# Redesigning an antibody Fv against a bacterial ferredoxin

The target is a bacterial ferredoxin: MAMVVTEPCFGCKFTDCVVVCPTECFHEGESMLFINPDECIDCGACVPECPVSAIFYEGDVPAAWKGYVELNREMAPVCPPIRERKAPLPERERLPDETGGGDRMNGR

The starting Fv, heavy chain (HC) and light chain (LC): VH: EVQLQQSGAELVRPGALVKLSCKASGFSITGYLIHWVKQRPEQGLEWIGWIRPSSGYTIYDPRFRGKASITADTSSNTAYLQLSSLTSEDAAVYYCATLGLLLFGAYDYWGQGTTLTVSA VL: DIQMTQSPSSLFASLGGKVTITCKASQDTQNFLAWFQHKPGKGPRLLIHYTNRLQPGIPSRFSGSGSGRDYSFSISNLEPEDIATYYCLQAYDNFTFGGGTKLEIK

Here is the predicted structure of the unmutated complex.
């Protein structure tokens, strides 16, 4: 069981959570962050740090966002680790994708 | 144009097995979750499950475990719903959909529905 | 699992009027509640998600509200095109549709 980065992170990439992770299990995609479940120790320290409340314990992920459990597992190993705070994505990139949001589930 | 094209109506015998198809055009199913929904006139809509086609991972409503099997073939851009041991309770219209209930960008695209009739 | 009780099951209203449909969940759904329109011969259509967020292209006369276990959906200034069956869907613990509300307009 691990913490999971879910849909509210997509298009925002607030990285407040990264600096509090004791195992440095966050990995950086183009549009969102991912947690490597094999590196996560379930401490929950990252949860209150996310300004958009994107991070959940796996058992608490709403059904609407359950696809992100698998997405984190798939993408974290192929994305570079992130250990330092960075600026979030520009505000206009946080708007819905013109293709109806489908790109959110392809791991970018 | 984004479209989900479902296979035609089916008439099947009790106890048989049927496989319904849902072909996507205008997008790749690998970027989406594909849902299946059952509609009976007096029962309304019932969610069956979804598949993530890129991994083959599925989630089902417990009431459809052992009844429904969802698969996908990314090379043909098609998702499938298999129903086994058919009874009159399975007679319904079945929809496939790509459905994302995202906080800042929810979307839905639905197939036209496939009518399944189960006759003695 | 979460059960959804949708009321009323059918409804008659006048053009230009307003109707309200309710859904009550057996458990808190944390605002993961959507509303769909369904017309014969077509697939359903998402109108509102996350309780009150209107889909692009849906008229502002459609609205949603609620929290916890209690959610409402309203259509004001009713038009003939609004004749349909409406469903709530909770998406917090699996997916559960309400029983539906058939809207007739005179």
């Amino acid at each position: 069981m691990a913490m999971v980065v879910t849909e509210p992170c997509f298009g925002c990439k607030f990285t407040d959570c990264v600096v509090v992770c004791p195992t440095e299990c966050f990995h950086e995609g183009e549009s969102m962050l991912f947690i490597n479940p094999d590196e996560c120790i379930d401490c929950g320290a990252c949860v209150p740090e996310c300004p958009v409340s994107a991070i959940f314990y796996e058992g608490d992920v709403p059904a609407a966002w359950k696809g992100y459990v698998e997405l984190n597992r798939e993408m974290a190993p192929v994305c570079p680790p992130i250990r330092e705070r960075k600026a979030p994505l520009p505000e206009r990139e946080r708007l819905p994708d013109e293709t109806g949001g489908g790109d959110r589930m392809n791991g970018r | 144009e984004v479209q989900l094209q479902q296979s035609g109506a089916e008439l099947v015998r009790p106890g048989a097995l049927v496989k319904l198809s849902c072909k996507a055009s205008g997008f790749s199913i690998t970027g989406y979750l594909i849902h299946w929904v059952k509609q009976r006139p007096e029962q309304g809509l019932e969610w069956i499950g979804w598949i993530r086609p890129s991994s083959g991972y599925t989630i089902y409503d417990p009431r459809f475990r052992g009844k429904a099997s969802i698969t996908a073939d990314t090379s043909s851009n098609t998702a499938y719903l298999q129903l086994s041991s058919l009874t009159s309770e399975d007679a319904a219209v079945y929809y496939c959909a790509t459905l994302g209930l995202l906080l800042f960008g929810a979307y839905d695209y639905w197939g036209q529905g496939t009518t399944l009739t189960v006759s003695a | 699992d979460i059960q959804m009780t949708q009321s009323p099951s059918s409804l008659f209203a006048s053009l230009g009027g307003k109707v309200t449909i309710t859904c009550k969940a057996s458990q808190d759904t944390q605002n993961f509640l959507a509303w769909f329109q369904h017309k014969p011969g077509k697939g359903p259509r998402l109108l509102i998600h996350y309780t009150n967020r209107l889909q692009p292209g849906i008229p502002s006369r459609f609205s949603g509200s609620g929290s916890g276990r209690d959610y409402s959906f309203s259509i004001s200034n009713l038009e003939p095109e609004d004749i349909a069956t409406y469903y709530c869907l909770q998406a917090y613990d699996n997916f559960t549709f309400g029983g539906g509300t058939k809207l007739e307009i005179k």

Every structure and binding outcome here is a computed prediction, untested by experiment.

## The heavy-chain loops

We begin with HC S55N/Y57R/L102N, numbering each chain sequentially; residues without an HC or LC label are the target's. HC Ser55 grazes Glu74, HC Tyr57 rests against Glu70, and HC Leu102 lies against Glu7 and Arg104. In this candidate, predicted recognition of the target is poorer. No reliable pose emerges, so we can only suspect that the polar replacements give up useful packing.

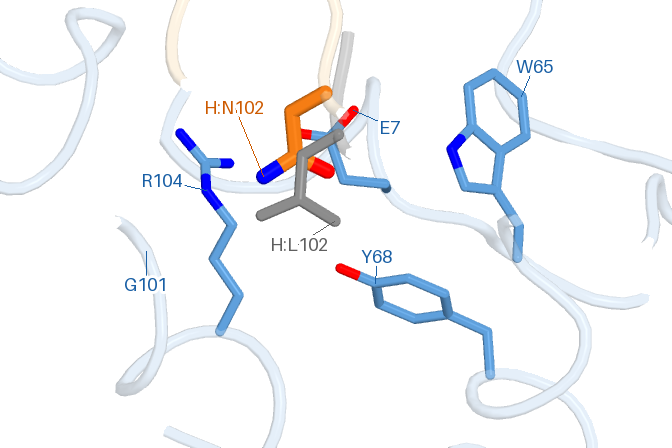
HC L102N overlaid on the earlier pose near Glu7, Trp65 and Arg104, with the old side chain gray, the new one orange and target residues blue. Dashes in these pictures mark polar contacts in a single prediction; the text follows the consensus of the predictions, so the two can differ.

Next comes HC Y32D/L103W with LC D93L. HC Tyr32 sits against Gly102, HC Leu103 against Pro8, and LC Asp93 just brushes Ala63. Introduced into the incumbent, still our starting design, these swaps produce a predicted loss in binding. The pose is uncertain. Tryptophan may be too bulky beside Pro8, though any of the three could be responsible.

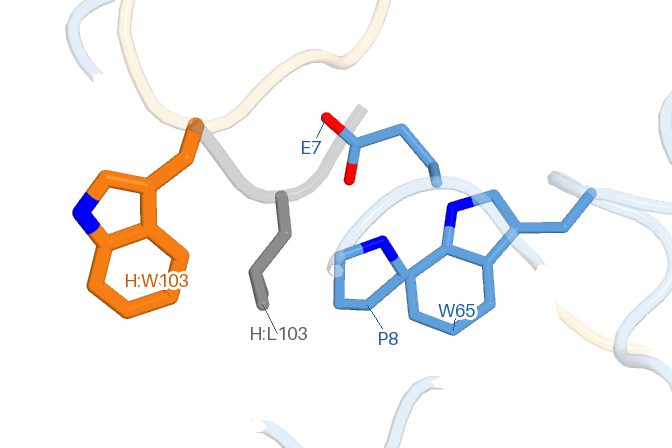
HC L103W overlaid on the earlier pose near Glu7, Pro8 and Trp65.

Now take HC Y32D again, with HC Y107D and LC Y50Q. Besides the HC Tyr32 contact with Gly102, little is at stake: HC Tyr107 skims Gly101, and LC Tyr50 has no stable partner. This combination makes predicted binding much stronger, and it becomes the incumbent.

HC Asp32 forms a salt bridge with Arg104, HC Asp107 makes a backbone hydrogen bond to that arginine, and LC Gln50 grazes Trp65. The pose shifts, giving up contacts with Met105 and moving HC Leu102 from Glu7 to Tyr68, while HC Arg52 gains Glu70 and HC Ser54 hydrogen-bonds to Glu74. Both the charge pairing and the reseating plausibly help.

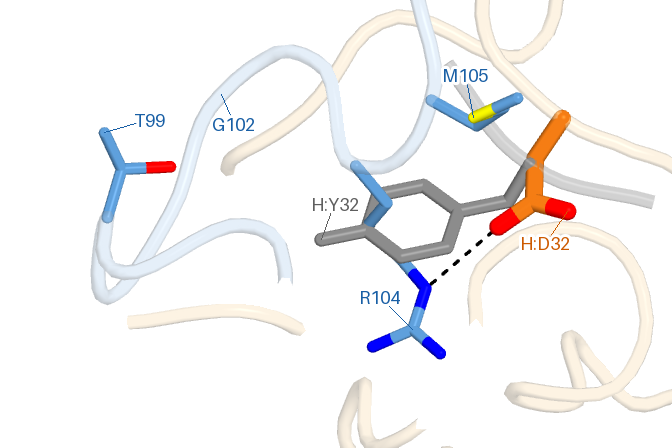
HC Y32D with the target's Gly102, Arg104 and Met105.

Consider HC D107E alone, at the aspartate with that backbone bond to Arg104. Engineered into the incumbent, the swap is predicted to loosen binding. The glutamate finds no lasting contact, and the pose moves. Since the charge is unchanged, the extra methylene probably fits this part of the loop less well.

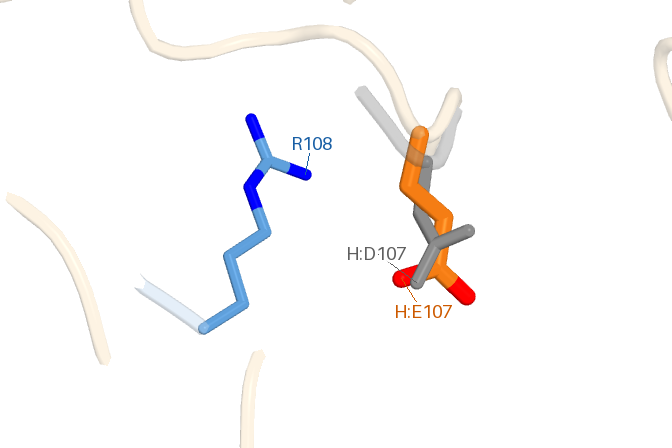
HC D107E near the target's Arg108, with the old binder overlaid on the new pose.

Staying with that position, we have HC I59V/G105S/D107N. HC Ile59 lies against Lys66, HC Gly105 has no regular contact, and HC Asp107 still bonds to Arg104. After these swaps, the binder is expected to gain affinity, and we carry all three forward.

None of the new residues holds a steady contact. Instead the pose adjusts: HC Leu102 trades Tyr68 for Trp65, and HC Phe104 gives up a backbone bond to Glu7 while settling against Gly67 and Tyr68. The benefit seems indirect, perhaps a better seat for CDR-H3 on the helix. Evidently position 107 can do without both its charge and its bond to Arg104.

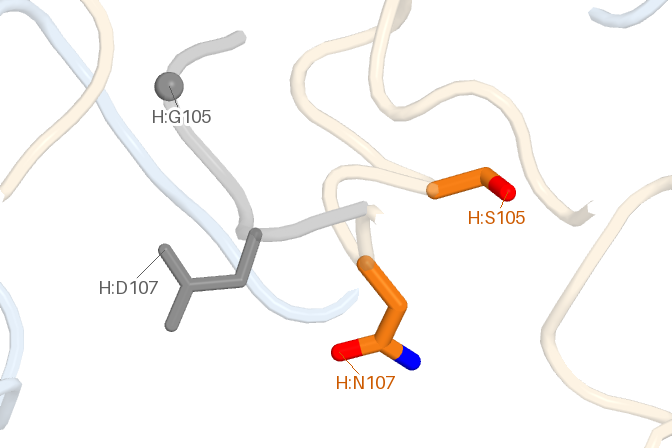
HC D107N and G105S, with the old binder overlaid on the new pose and no target residue near enough to draw.

## Around Ala63 and Trp65

Our next candidate is HC W50R/S54M/L102K. HC Trp50 covers Lys66 and Gly67, HC Ser54 hydrogen-bonds to Glu74, and HC Leu102 leans on Trp65. We flag this one as probably far looser than the incumbent. It has no dependable pose. Two hydrophobic side chains become cations, one beside Lys66, and a hydroxyl disappears; each is a plausible cost.

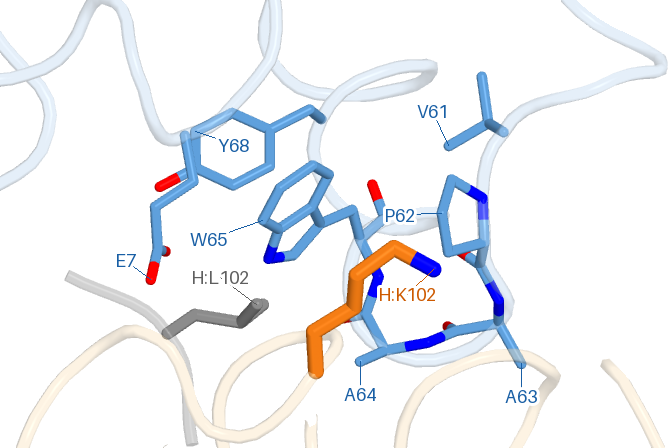
HC L102K overlaid on the earlier pose near Glu7, Trp65 and Tyr68.

Then there is HC S55G with LC F32V/P56L. HC Ser55 now hydrogen-bonds to Glu70, LC Phe32 spans Pro62, Ala64 and Trp65, and LC Pro56 meets Arg104. Here, modelled recognition is much poorer, with no trustworthy pose. Glycine cannot supply serine's hydroxyl, and valine is probably too short to cover what the phenyl ring does.

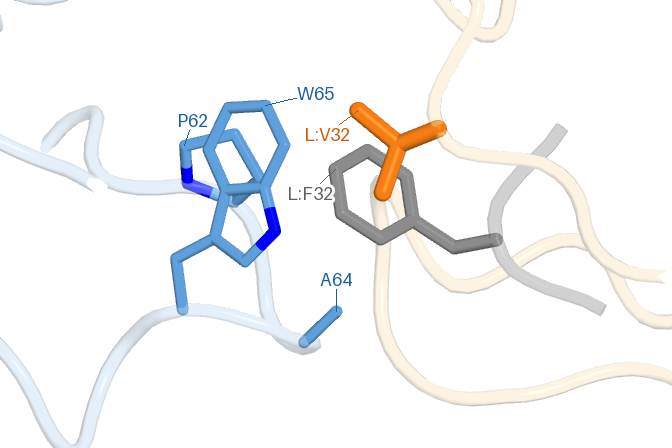
LC F32V with the target's Pro62, Ala64 and Trp65.

HC A106P changes a CDR-H3 residue with no consistent target contact. Introduced into the incumbent, it produces a predicted gain in binding, and we keep it. The proline makes no steady contact either, but HC Leu102 now reaches Tyr68 as well as Trp65. Proline restricts the backbone, so it may hold the loop in a shape that suits the helix. This time the credit belongs to a single swap.

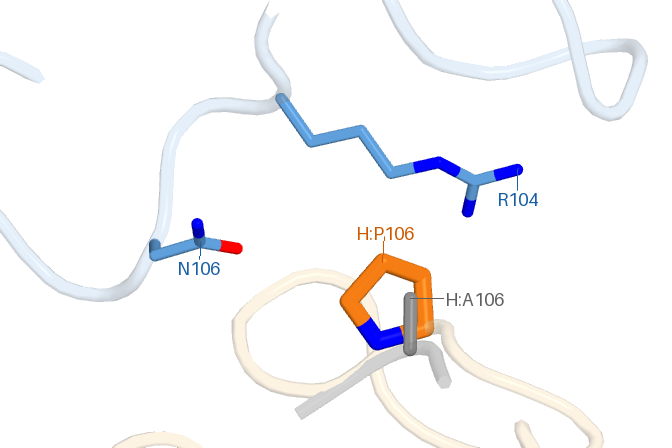
HC A106P with the target's Arg104 and Asn106.

On the light chain, take LC L54M/D93G/N94I. LC Leu54 has no stable partner, while LC Asp93 and LC Asn94 only brush Ala63. The trio makes computed binding much weaker and leaves the pose unresolved. Such faint contacts do not explain the loss. Perhaps CDR-L3 changes shape, disturbing the neighboring backbone bonds to Ala63 and Ala64.

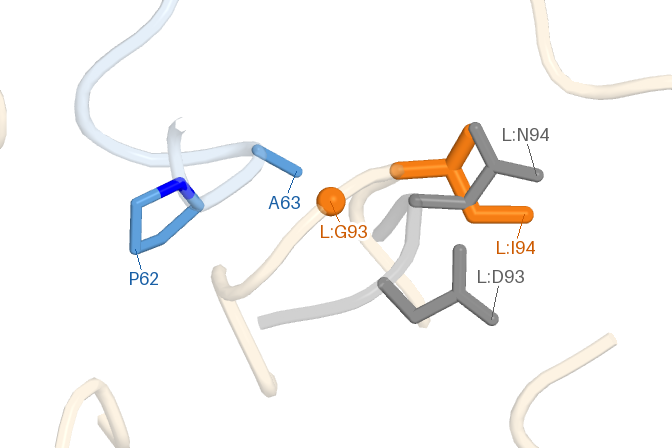
LC D93G and N94I overlaid on the earlier pose near Pro62 and Ala63.

## CDR-H2 and the glutamates

We turn to HC R52K/S54R with LC D93V. HC Arg52 lies along Glu70 and forms a salt bridge with Glu74, HC Ser54 also bonds to Glu74, and LC Asp93 skims Ala63. Engineered into the incumbent, these swaps loosen predicted binding considerably.

HC Lys52 keeps Glu70 but loses the bridge, and HC Arg54 hardly reaches Glu74. LC Val93 still skims Ala63, and HC Leu103 picks up Met105. Losing both bonds to Glu74 is the likely cost: adding positive charge near an acid is no substitute for good geometry.

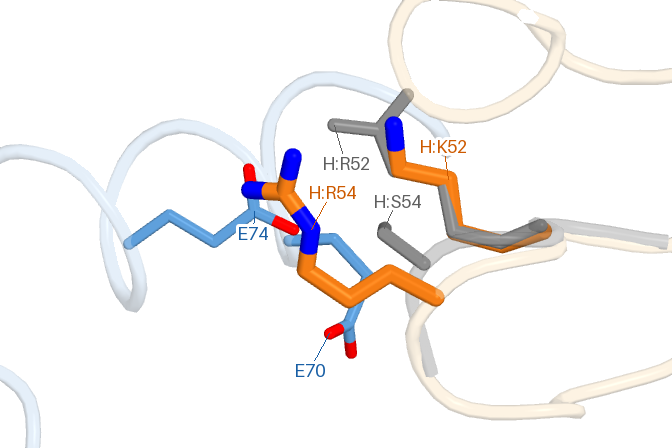
HC R52K and S54R near Glu70 and Glu74, with the old binder overlaid on the new pose.

HC D32Y/R52K/V59I pairs the same lysine with two reversions. HC Arg52 holds both glutamates, whereas HC Asp32 and HC Val59 by now have no steady contacts. After these swaps, we expect a large loss in affinity.

This time HC Lys52 keeps the salt bridge, so a broken bridge cannot explain both lysine candidates. HC Tyr32 finds no partner, and HC Ile59 grazes Lys66. The pose shifts and HC Trp50 loses Gly67, though HC Phe104 gains Gly107 and LC Ala91 bonds to Ala63. The contacts offer no clear cause.

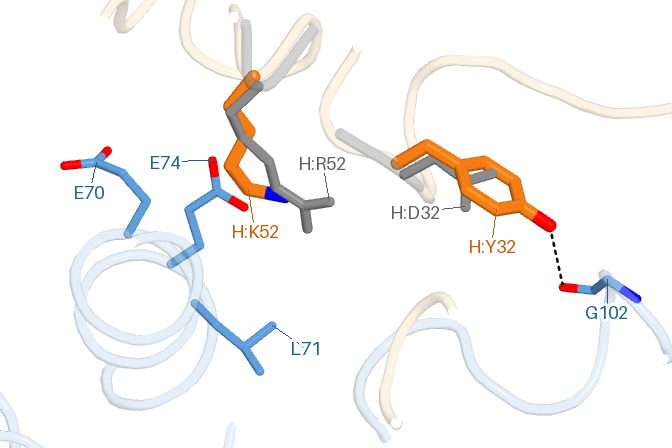
HC R52K and D32Y with the target's Glu70, Glu74 and Gly102.

Now for HC R52G/Y57F with LC Y92F. Alongside HC Arg52, HC Tyr57 rests on Glu70; LC Tyr92 covers Pro62 and bonds backbone to backbone with Ala63. We flag this candidate as probably much looser than the incumbent.

The antibody lands in a different pose, with HC Gly52 near Asp60, HC Phe57 on Met3 and Gly44, and LC Phe92 on Phe14, Pro51 and Val52. Removing the arginine may release an anchor, although two hydroxyls vanish with it.

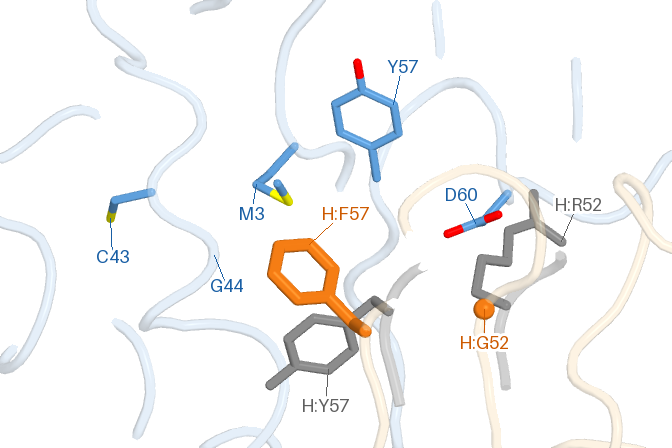
HC Y57F and R52G near the target's Met3, Gly44 and Asp60, with the old binder overlaid on the new pose.

## Where CDR-H3 meets the light chain

In HC S54E/P106W with LC F95S, we replace the serine bonded to Glu74, the proline without a steady contact, and the phenylalanine covering Ala63 and Ala64. Predicted recognition is far poorer, and no pose is convincing. The possible causes are several: an acid facing an acid, a bulky residue replacing the loop's constraint, and a missing aromatic cover.

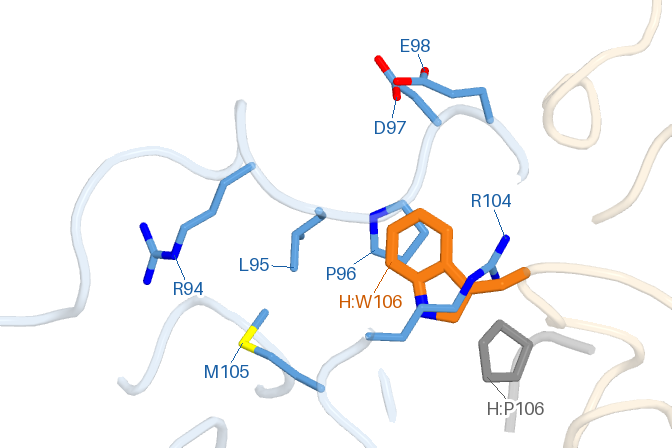
HC P106W overlaid on the earlier pose near Asp97, Arg104 and Met105.

Next is HC F104M with LC Q50M/A91I. HC Phe104 nestles among Phe10, Gly67, Tyr68 and Leu71. LC Gln50 grazes Trp65, and LC Ala91 both touches Ala64 and bonds to its backbone. Introduced into the incumbent, the swaps produce a large computed loss in binding.

HC Met104 retains the helix contacts and adds a backbone bond to Tyr68, but misses Phe10. LC Ile91 keeps Ala64, while LC Met50 has no steady partner. Elsewhere, HC Leu33 loses Gly67, HC Ser55 loses Glu70, and HC Leu102 loses Trp65. A flexible chain may fill this hollow less well than a ring.

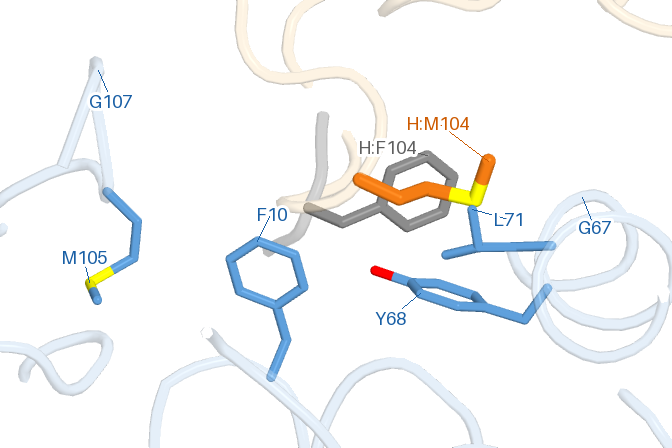
HC F104M with the target's Phe10, Gly67, Tyr68 and Leu71.

HC S55K/L102G/F104L changes that ring again, plus the serine bonded to Glu70 and the leucine on Trp65 and Tyr68. Together they make predicted binding much weaker. HC Leu104 reaches only Gly67 and Tyr68, HC Gly102 scarcely meets Glu7, and HC Lys55 lies against Glu74 without a salt bridge. As the pose shifts, HC Leu33 loses Gly67 and HC Ser54 loses Glu74. Reduced hydrophobic coverage and lost hydrogen bonds probably both contribute.

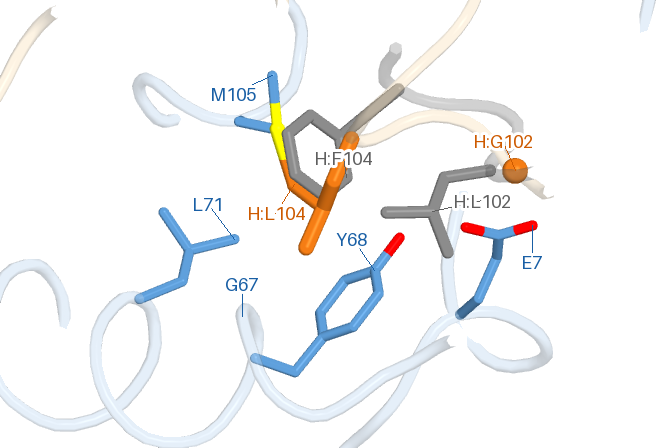
HC F104L and L102G near Glu7, Tyr68 and Leu71, with the old binder overlaid on the new pose.

Consider HC Y57T/L102I with LC F32Y. HC Tyr57 contacts Glu70, HC Leu102 contacts Trp65 and Tyr68, and LC Phe32 spans Pro62, Ala64 and Trp65. Engineered into the incumbent, these swaps are predicted to loosen binding sharply.

HC Ile102 and LC Tyr32 preserve their predecessors' contacts, the isoleucine adding Gly67, but HC Thr57 falls short of Glu70. The pose moves, and despite some new packing, HC Leu33 and HC Trp50 leave Gly67 and HC Arg52 loses its bridge to Glu74. The tyrosine at HC 57 may help brace CDR-H2.

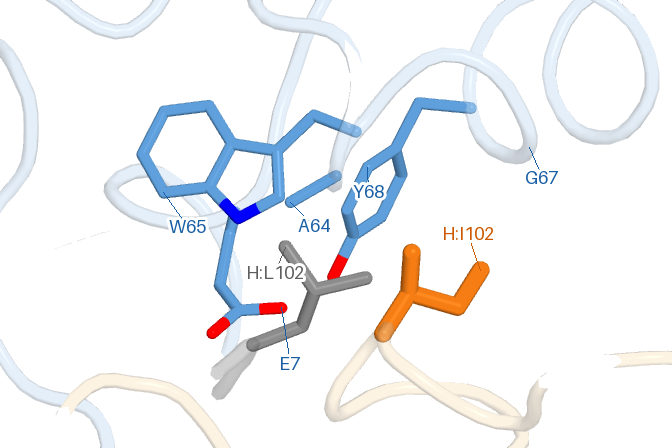
HC L102I with the target's Trp65, Gly67 and Tyr68.

## The light-chain rim

LC N94D alters an asparagine that just brushes Ala63. After this swap, expected affinity is about level with the incumbent, which stays. The aspartate brushes Ala63 too, and its similar shape probably explains the tolerance. A salt bridge appears between LC Arg53 and Asp97, without evident benefit.

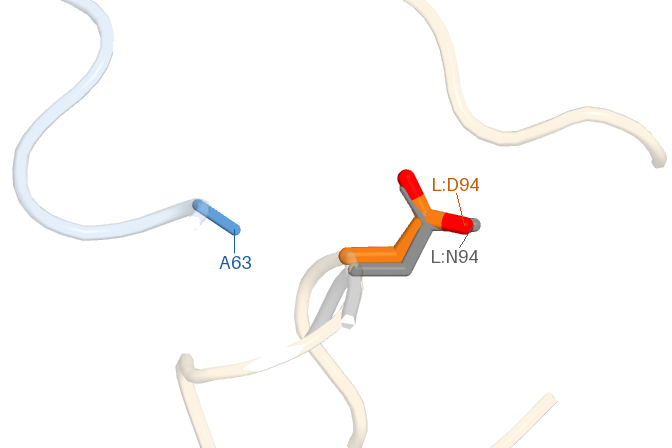
LC N94D with the target's Ala63.

LC Q50D replaces the glutamine grazing Trp65. We flag it as probably indistinguishable from the incumbent, which again stays. The aspartate sits near the like-charged Glu7, yet at little apparent cost, perhaps because solvent screens the pair.

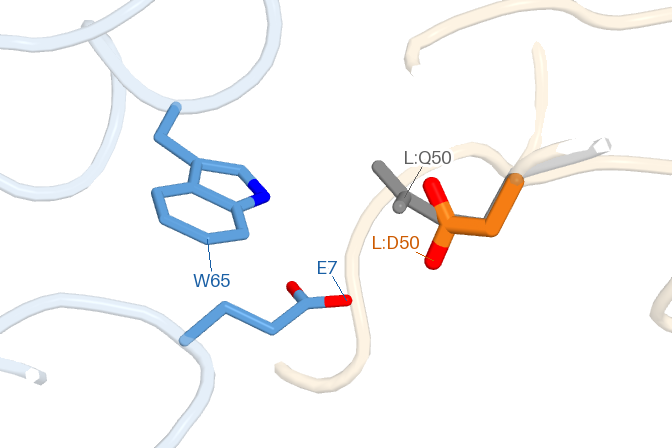
LC Q50D with the target's Glu7 and Trp65.

## The whole interface

The best design carries HC Y32D/I59V/G105S/A106P/Y107N and LC Y50Q. Its interface is confidently modelled, and it is predicted to bind far better than the start.

Here is its sequence: VH: EVQLQQSGAELVRPGALVKLSCKASGFSITGDLIHWVKQRPEQGLEWIGWIRPSSGYTVYDPRFRGKASITADTSSNTAYLQLSSLTSEDAAVYYCATLGLLLFSPNDYWGQGTTLTVSA VL: DIQMTQSPSSLFASLGGKVTITCKASQDTQNFLAWFQHKPGKGPRLLIHQTNRLQPGIPSRFSGSGSGRDYSFSISNLEPEDIATYYCLQAYDNFTFGGGTKLEIK

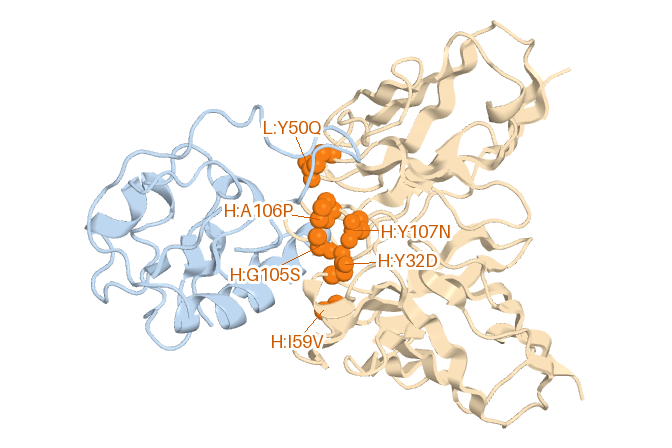
The final complex, with the target pale blue, the binder pale orange and side chains that differ from the start as orange spheres.

So what does this target want? The predictions favor hydrophobic coverage of the Trp65 to Leu71 helix and the nearby Phe10. That means an aromatic ring at HC 104, leucines at HC 102 and 103, and HC Leu33 and HC Trp50 over Gly67. They favor aromatics at LC 32, 92 and 95 around Pro62 to Trp65, with CDR-L3 backbone bonds to Ala63 and Ala64. Facing Glu70 and Glu74, they favor arginine at HC 52, small hydroxyl side chains at HC 54 and 55, and tyrosine at HC 57.

They disfavor shrinking the aromatics, putting polar residues on the hydrophobic patch, or replacing the serines with long charged chains. Most such swaps came in groups, so those preferences are inferences. None of the six retained swaps makes a firm contact in the final model. The predicted gains favor keeping the contact residues and tuning those that position them, with proline at HC 106 the clearest example.